The target is a DUF211 domain-containing protein from Nitrososphaerota. Its site consists mainly of a helix and a neighbouring strand, and the binder is a nanobody of 122 residues.

Target sequence: MPEGSKIAISKIVFDILKPHIPPLVDFVTEIASVSGLEKVDATIVEVDADTDTVKLVVEGNDINLEKLKEVIKKTGAVIHSIDQVVAVKR

Starting nanobody: QVQLQESGGGLVQAGGSLRLSCAASGNTFGIAAMGWYRQAPGKEREFVASITSGGSTLYADSVKGRFTISRDNAKNTVYLQMNSLKPEDTAVYYCAVLRRISEERPIFEFYWGQGTQVTVSS

Every effect on binding described here, like every structure, comes from computation rather than experiment. Residues are numbered sequentially along each chain, not by an antibody scheme. Each candidate carries a swap in the binder and is compared with the template, the best design so far.

Q: Leu58 in CDR2 rests against the target's Glu30. In which direction does Leu58 to Phe push predicted binding?

A: Sharply downward. No reliable binding pose emerges, perhaps because a rigid ring fits poorly against this polar part of the helix.

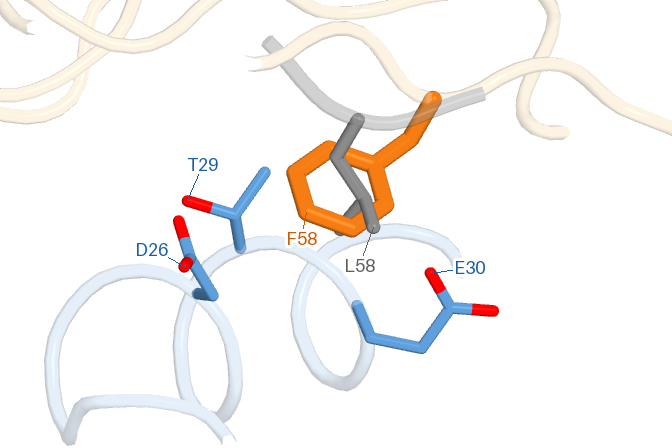
Leu58 to Phe, with the old side chain in gray, the new one in orange, and target residues Asp26, Thr29 and Glu30 in blue. These views use one predicted model apiece and draw its polar contacts as dashes; the text follows the consensus of the predictions, so the two can differ.

Q: Ile107 in CDR3 lies against Lys39 and Asp41 on the target's strand. Which way does modelled binding move with Ile107 to Tyr?

A: Far downward. The binder's placement becomes uncertain. Tyrosine may be too bulky to settle between these two side chains.

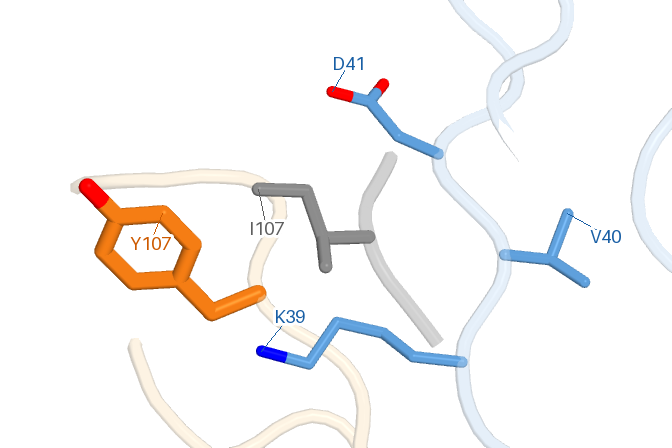
Ile107 to Tyr, overlaid on the template's pose beside target Lys39, Val40 and Asp41.

Q: Phe108 in CDR3 touches the target's Val25 and Val28 and shares a backbone hydrogen bond with its Val40. Could you say whether, after Phe108 to Val, the binder is predicted to attach better?

A: No, much less well, and without a dependable pose. Valine is probably too short to reach from the strand to the helix's hydrophobic patch.

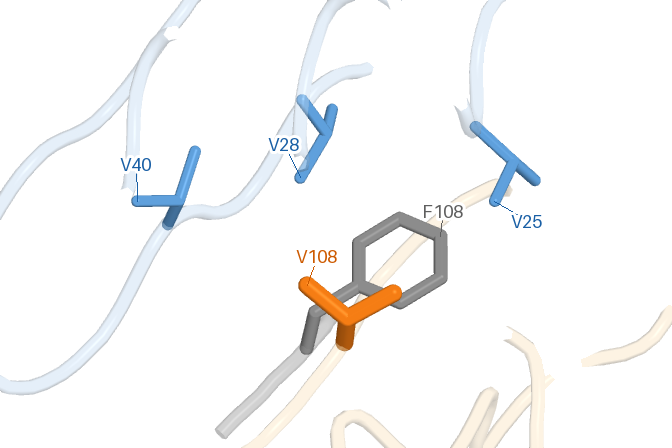
Phe108 to Val, with target Val25, Val28 and Val40.

Q: Phe110 in CDR3 nestles among the target's Val28, Ala32, Leu37, Glu38 and Val40, pairing backbones with that glutamate. In which direction does Phe110 to Trp push computed binding?

A: Steeply downward. The complex has no convincing arrangement, which suggests that the double ring overfills the space between helix and strand.

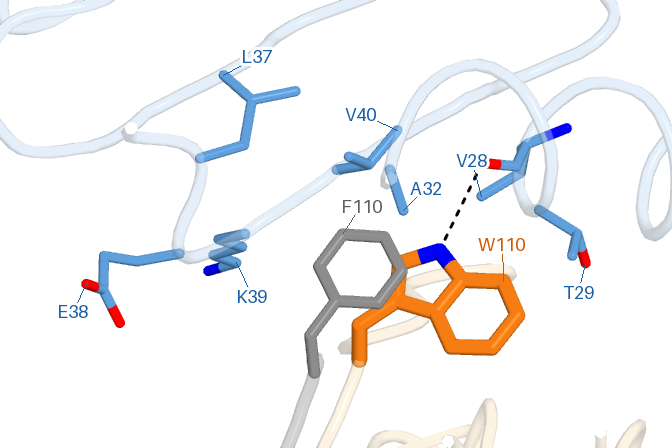
Phe110 to Trp, among target Val28, Ala32, Leu37, Glu38 and Val40.

Q: Thr52 in CDR2 only grazes the target's Val25 and Asp26. Which way does predicted binding move with Thr52 to Lys?

A: A long way down, leaving no trustworthy pose. Lysine could in principle pair with the aspartate, but its long chain may be hard to accommodate here.

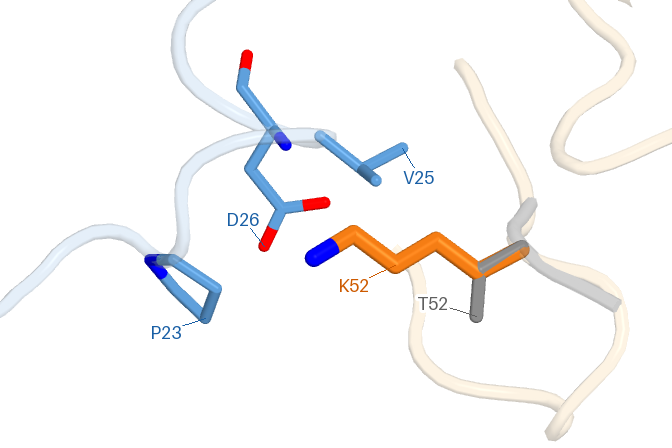
Thr52 to Lys, overlaid on the template's pose near target Pro23, Val25 and Asp26.

Q: Pro106 in CDR3 contacts the target's Leu24, Ala42 and Thr43, with a backbone hydrogen bond to that alanine. After Pro106 to Gln, is the binder expected to attach better?

A: No, less well. Glutamine keeps the backbone bond and the contact with target Leu24, but loses the other packing. Elsewhere, binder Tyr37 stops leaning on target Ala32 and Ser33, and its hydrogen bond moves along the target backbone from Thr29 to Ala32. Binder Phe47 now meets target Ser33, and binder Ser56 bonds to target Asp26. This wider rearrangement may contribute to the loss.

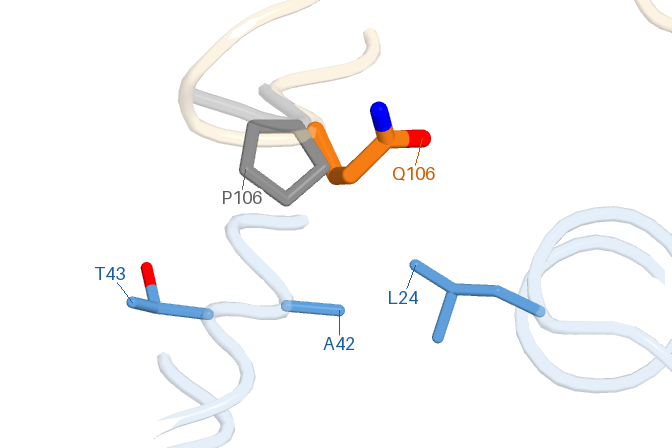
Pro106 to Gln, with target Leu24, Ala42 and Thr43.

Q: Arg105 in CDR3 forms a salt bridge with the target's Asp41. In which direction does Arg105 to His push modelled binding?

A: Strongly downward, and the binder cannot be placed with confidence. Histidine is shorter and mostly uncharged, so it probably cannot sustain the bridge.

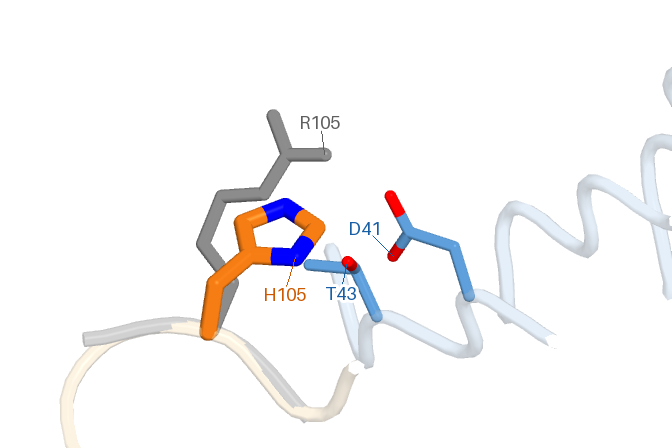
Arg105 to His, with target Asp41 and Thr43.

Q: Glu109 in CDR3 lies alongside the target's Lys39. Which way does computed binding move with Glu109 to Arg?

A: Far downward, with the pose left in doubt. A likely cause is the charge reversal, which turns attraction to the lysine into repulsion.

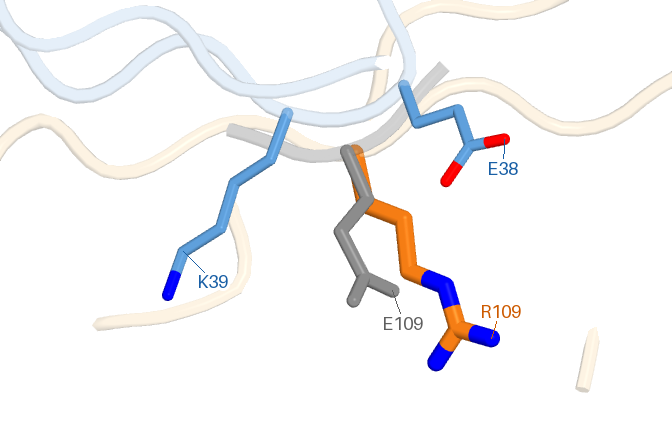
Glu109 to Arg, with target Glu38 and Lys39.

Q: The binder's Phe110 sits in the hollow lined by target Val28, Ala32, Leu37 and Val40. Could you say whether Phe110 to Asp improves predicted attachment?

A: No, it makes it far worse. No credible pose is found. Burying a charge among hydrophobic side chains is costly, and nearby target Glu38 may add repulsion.

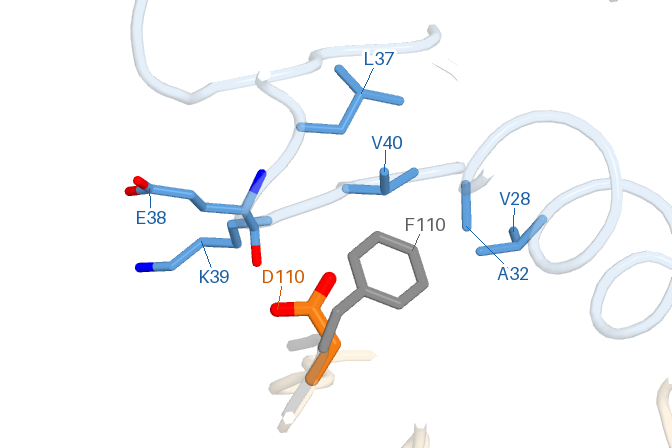
Phe110 to Asp, overlaid on the template's pose among target Val28, Ala32, Leu37, Glu38 and Val40.

Q: The binder's Ile107 spans target Lys39 and Asp41. In which direction does Ile107 to Ser push predicted binding?

A: Sharply downward, with no settled placement. Small, polar serine probably lacks the hydrocarbon surface to cover the carbon stems of these charged residues.

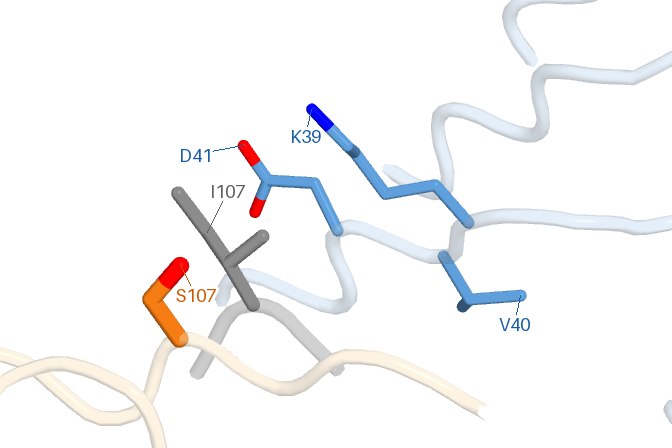
Ile107 to Ser, overlaid on the template's pose by target Lys39, Val40 and Asp41.

Q: At that same contact with target Lys39 and Asp41, which way does modelled binding move with Ile107 to Ala?

A: Steeply downward, and the pose is again unreliable. Being nonpolar is apparently not enough, since a lone methyl group offers little of isoleucine's reach.

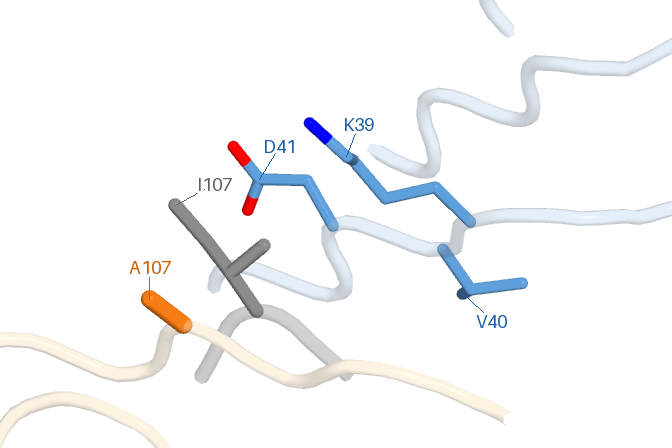
Ile107 to Ala, overlaid on the template's pose by target Lys39, Val40 and Asp41.

Q: Leu98 in CDR3 touches Val28 on the target's helix. After Leu98 to Phe, is the binder expected to attach better?

A: Yes, much better, and this candidate becomes the template. The ring lies against target Thr29 and Ala32 instead. Hydrogen bonds also appear from binder Arg45 to the backbone of target Ser33, and from binder Ser50 to target Thr29. The broader hydrophobic face seems to seat the helix more snugly.

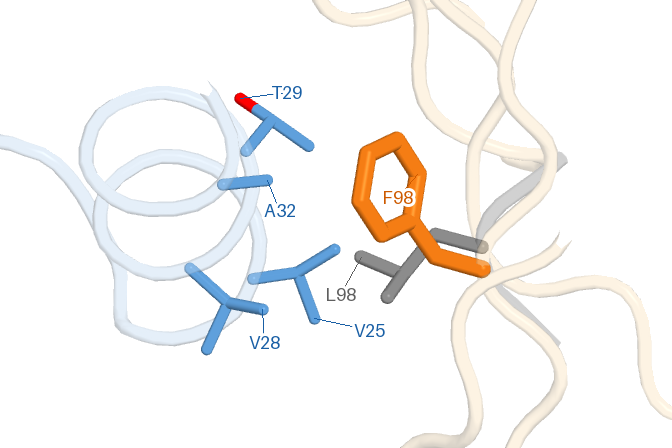
Leu98 to Phe, with target Val25, Val28, Thr29 and Ala32.

Q: The template retains Phe110, against target Val28, Ala32, Leu37, Glu38 and Val40. In which direction does Phe110 to Ile push computed binding?

A: Upward, so the swap joins Phe98 in the template. Isoleucine touches only target Leu37 and Glu38 and keeps the backbone bond, while binder Phe98 gains contact with target Val28. A smaller residue that is still hydrophobic may give that ring room to settle.

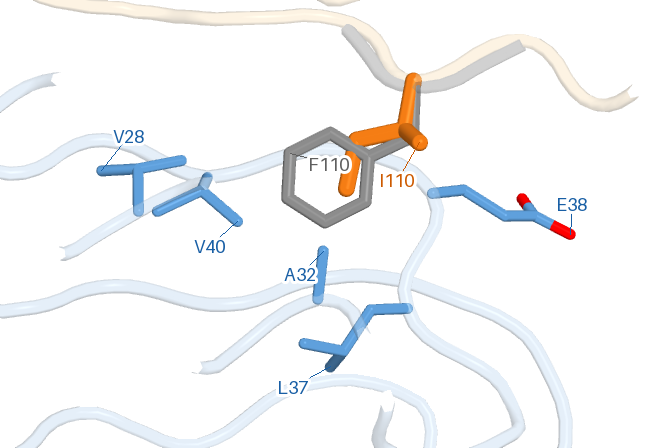
Phe110 to Ile, among target Val28, Ala32, Leu37, Glu38 and Val40.

Q: The binder's Phe98 now covers target Val28, Thr29 and Ala32. Which way does predicted binding move with Phe98 to His?

A: Far downward, and no dependable pose remains. Histidine also has a ring, but one that is probably too polar for this largely hydrophobic patch.

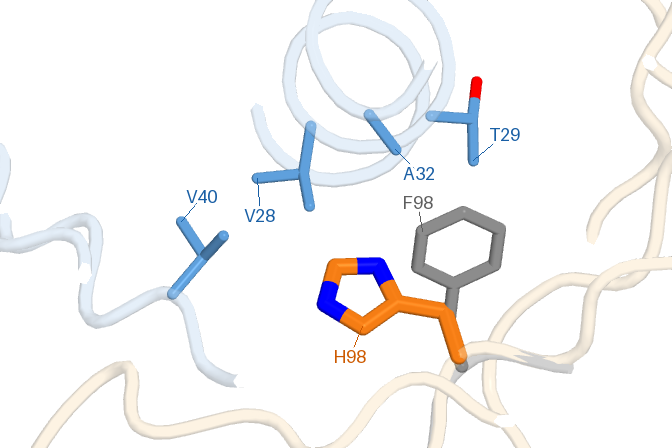
Phe98 to His, overlaid on the template's pose near target Val28, Thr29, Ala32 and Val40.

Q: The template's Ile107 still leans on target Lys39 and Asp41. Could you say whether, after Ile107 to Thr, the binder is predicted to attach better?

A: No, much less well. Threonine keeps both contacts and even adds a hydrogen bond to target Asp41, so the contacts alone do not explain the drop. The new bond may fail to repay the loss of hydrophobic surface.

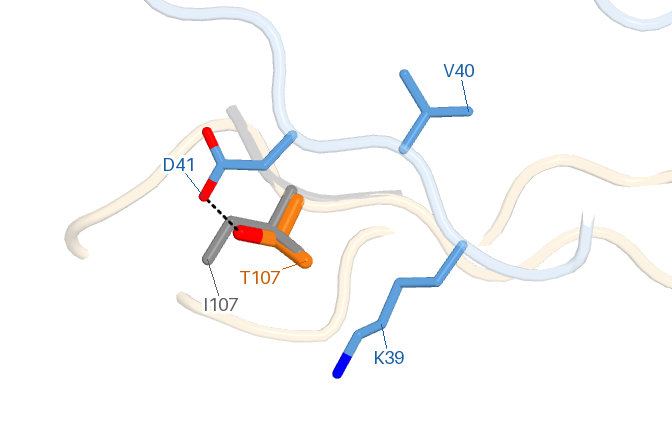
Ile107 to Thr, with target Lys39, Val40 and Asp41.

Q: Ala33 in CDR1 just brushes the target's Val25 and Thr29. In which direction does Ala33 to Ser push modelled binding?

A: Strongly downward. The serine skims only target Thr29, and binder Ser50 loses its hydrogen bond to that residue. The added hydroxyl may disturb a close fit around the threonine.

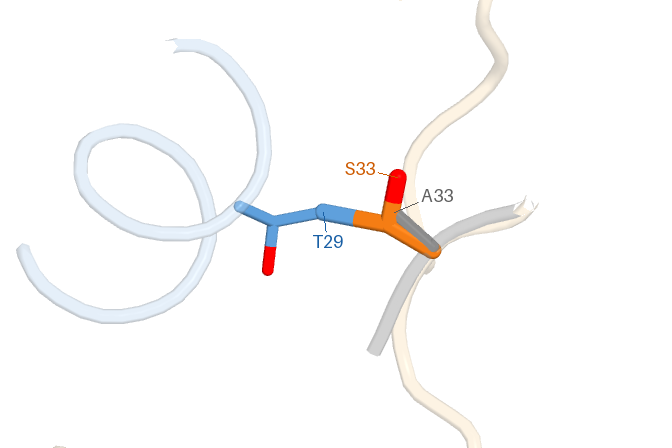
Ala33 to Ser beside target Thr29, with the template overlaid on the candidate's pose.

Q: The binder's Pro106 sits against target Leu24, Ala42 and Thr43. Which way does computed binding move with Pro106 to Tyr?

A: Nowhere much; it stays about flat, and the template keeps proline. Tyrosine retains only the contact with target Leu24 and the backbone bond to target Ala42. Glutamine does the same on the earlier template yet loses ground, so these local contacts do not explain the difference.

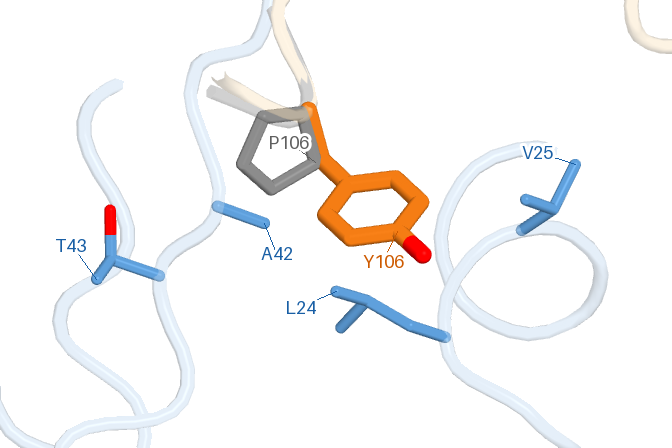
Pro106 to Tyr, with target Leu24, Val25, Ala42 and Thr43.

The best design overall carries Leu98 to Phe and Phe110 to Ile. It has a confidently modelled interface and is predicted to bind far better than the starting nanobody.

Final sequence: QVQLQESGGGLVQAGGSLRLSCAASGNTFGIAAMGWYRQAPGKEREFVASITSGGSTLYADSVKGRFTISRDNAKNTVYLQMNSLKPEDTAVYYCAVFRRISEERPIFEIYWGQGTQVTVSS

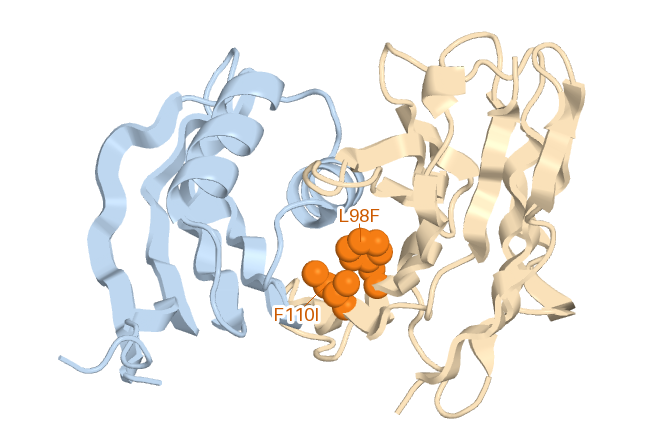
The whole final complex, with the target pale blue, the binder pale orange and the side chains that differ from the start as orange spheres.

The predictions favor a binder whose CDR3 runs along the target's strand, with backbone hydrogen bonds from binder positions 106, 108 and 110 to target Ala42, Val40 and Glu38. Toward the helix, they favor phenylalanine at binder positions 98 and 108. Position 110 suits a hydrophobic residue of moderate size, with isoleucine preferred when Phe98 is present.

Along the strand, the preferred binder residues are Arg105 for the salt bridge, Ile107 for aliphatic packing, Glu109 beside the target's lysine, and proline or tyrosine at 106. The binder's Tyr37, Arg45, Ser50 and Ser56 add hydrogen bonds to the helix, and its Glu44 forms a salt bridge with target Lys67.

The binder changes that the predictions disfavor are histidine at 98 or 105, glutamine at 106, valine at 108, charge reversal at 109, tryptophan or aspartate at 110, and small, polar or bulky replacements at 107. They also favor keeping Ala33, Thr52 and Leu58, since even a lightly touching residue may have little freedom to change.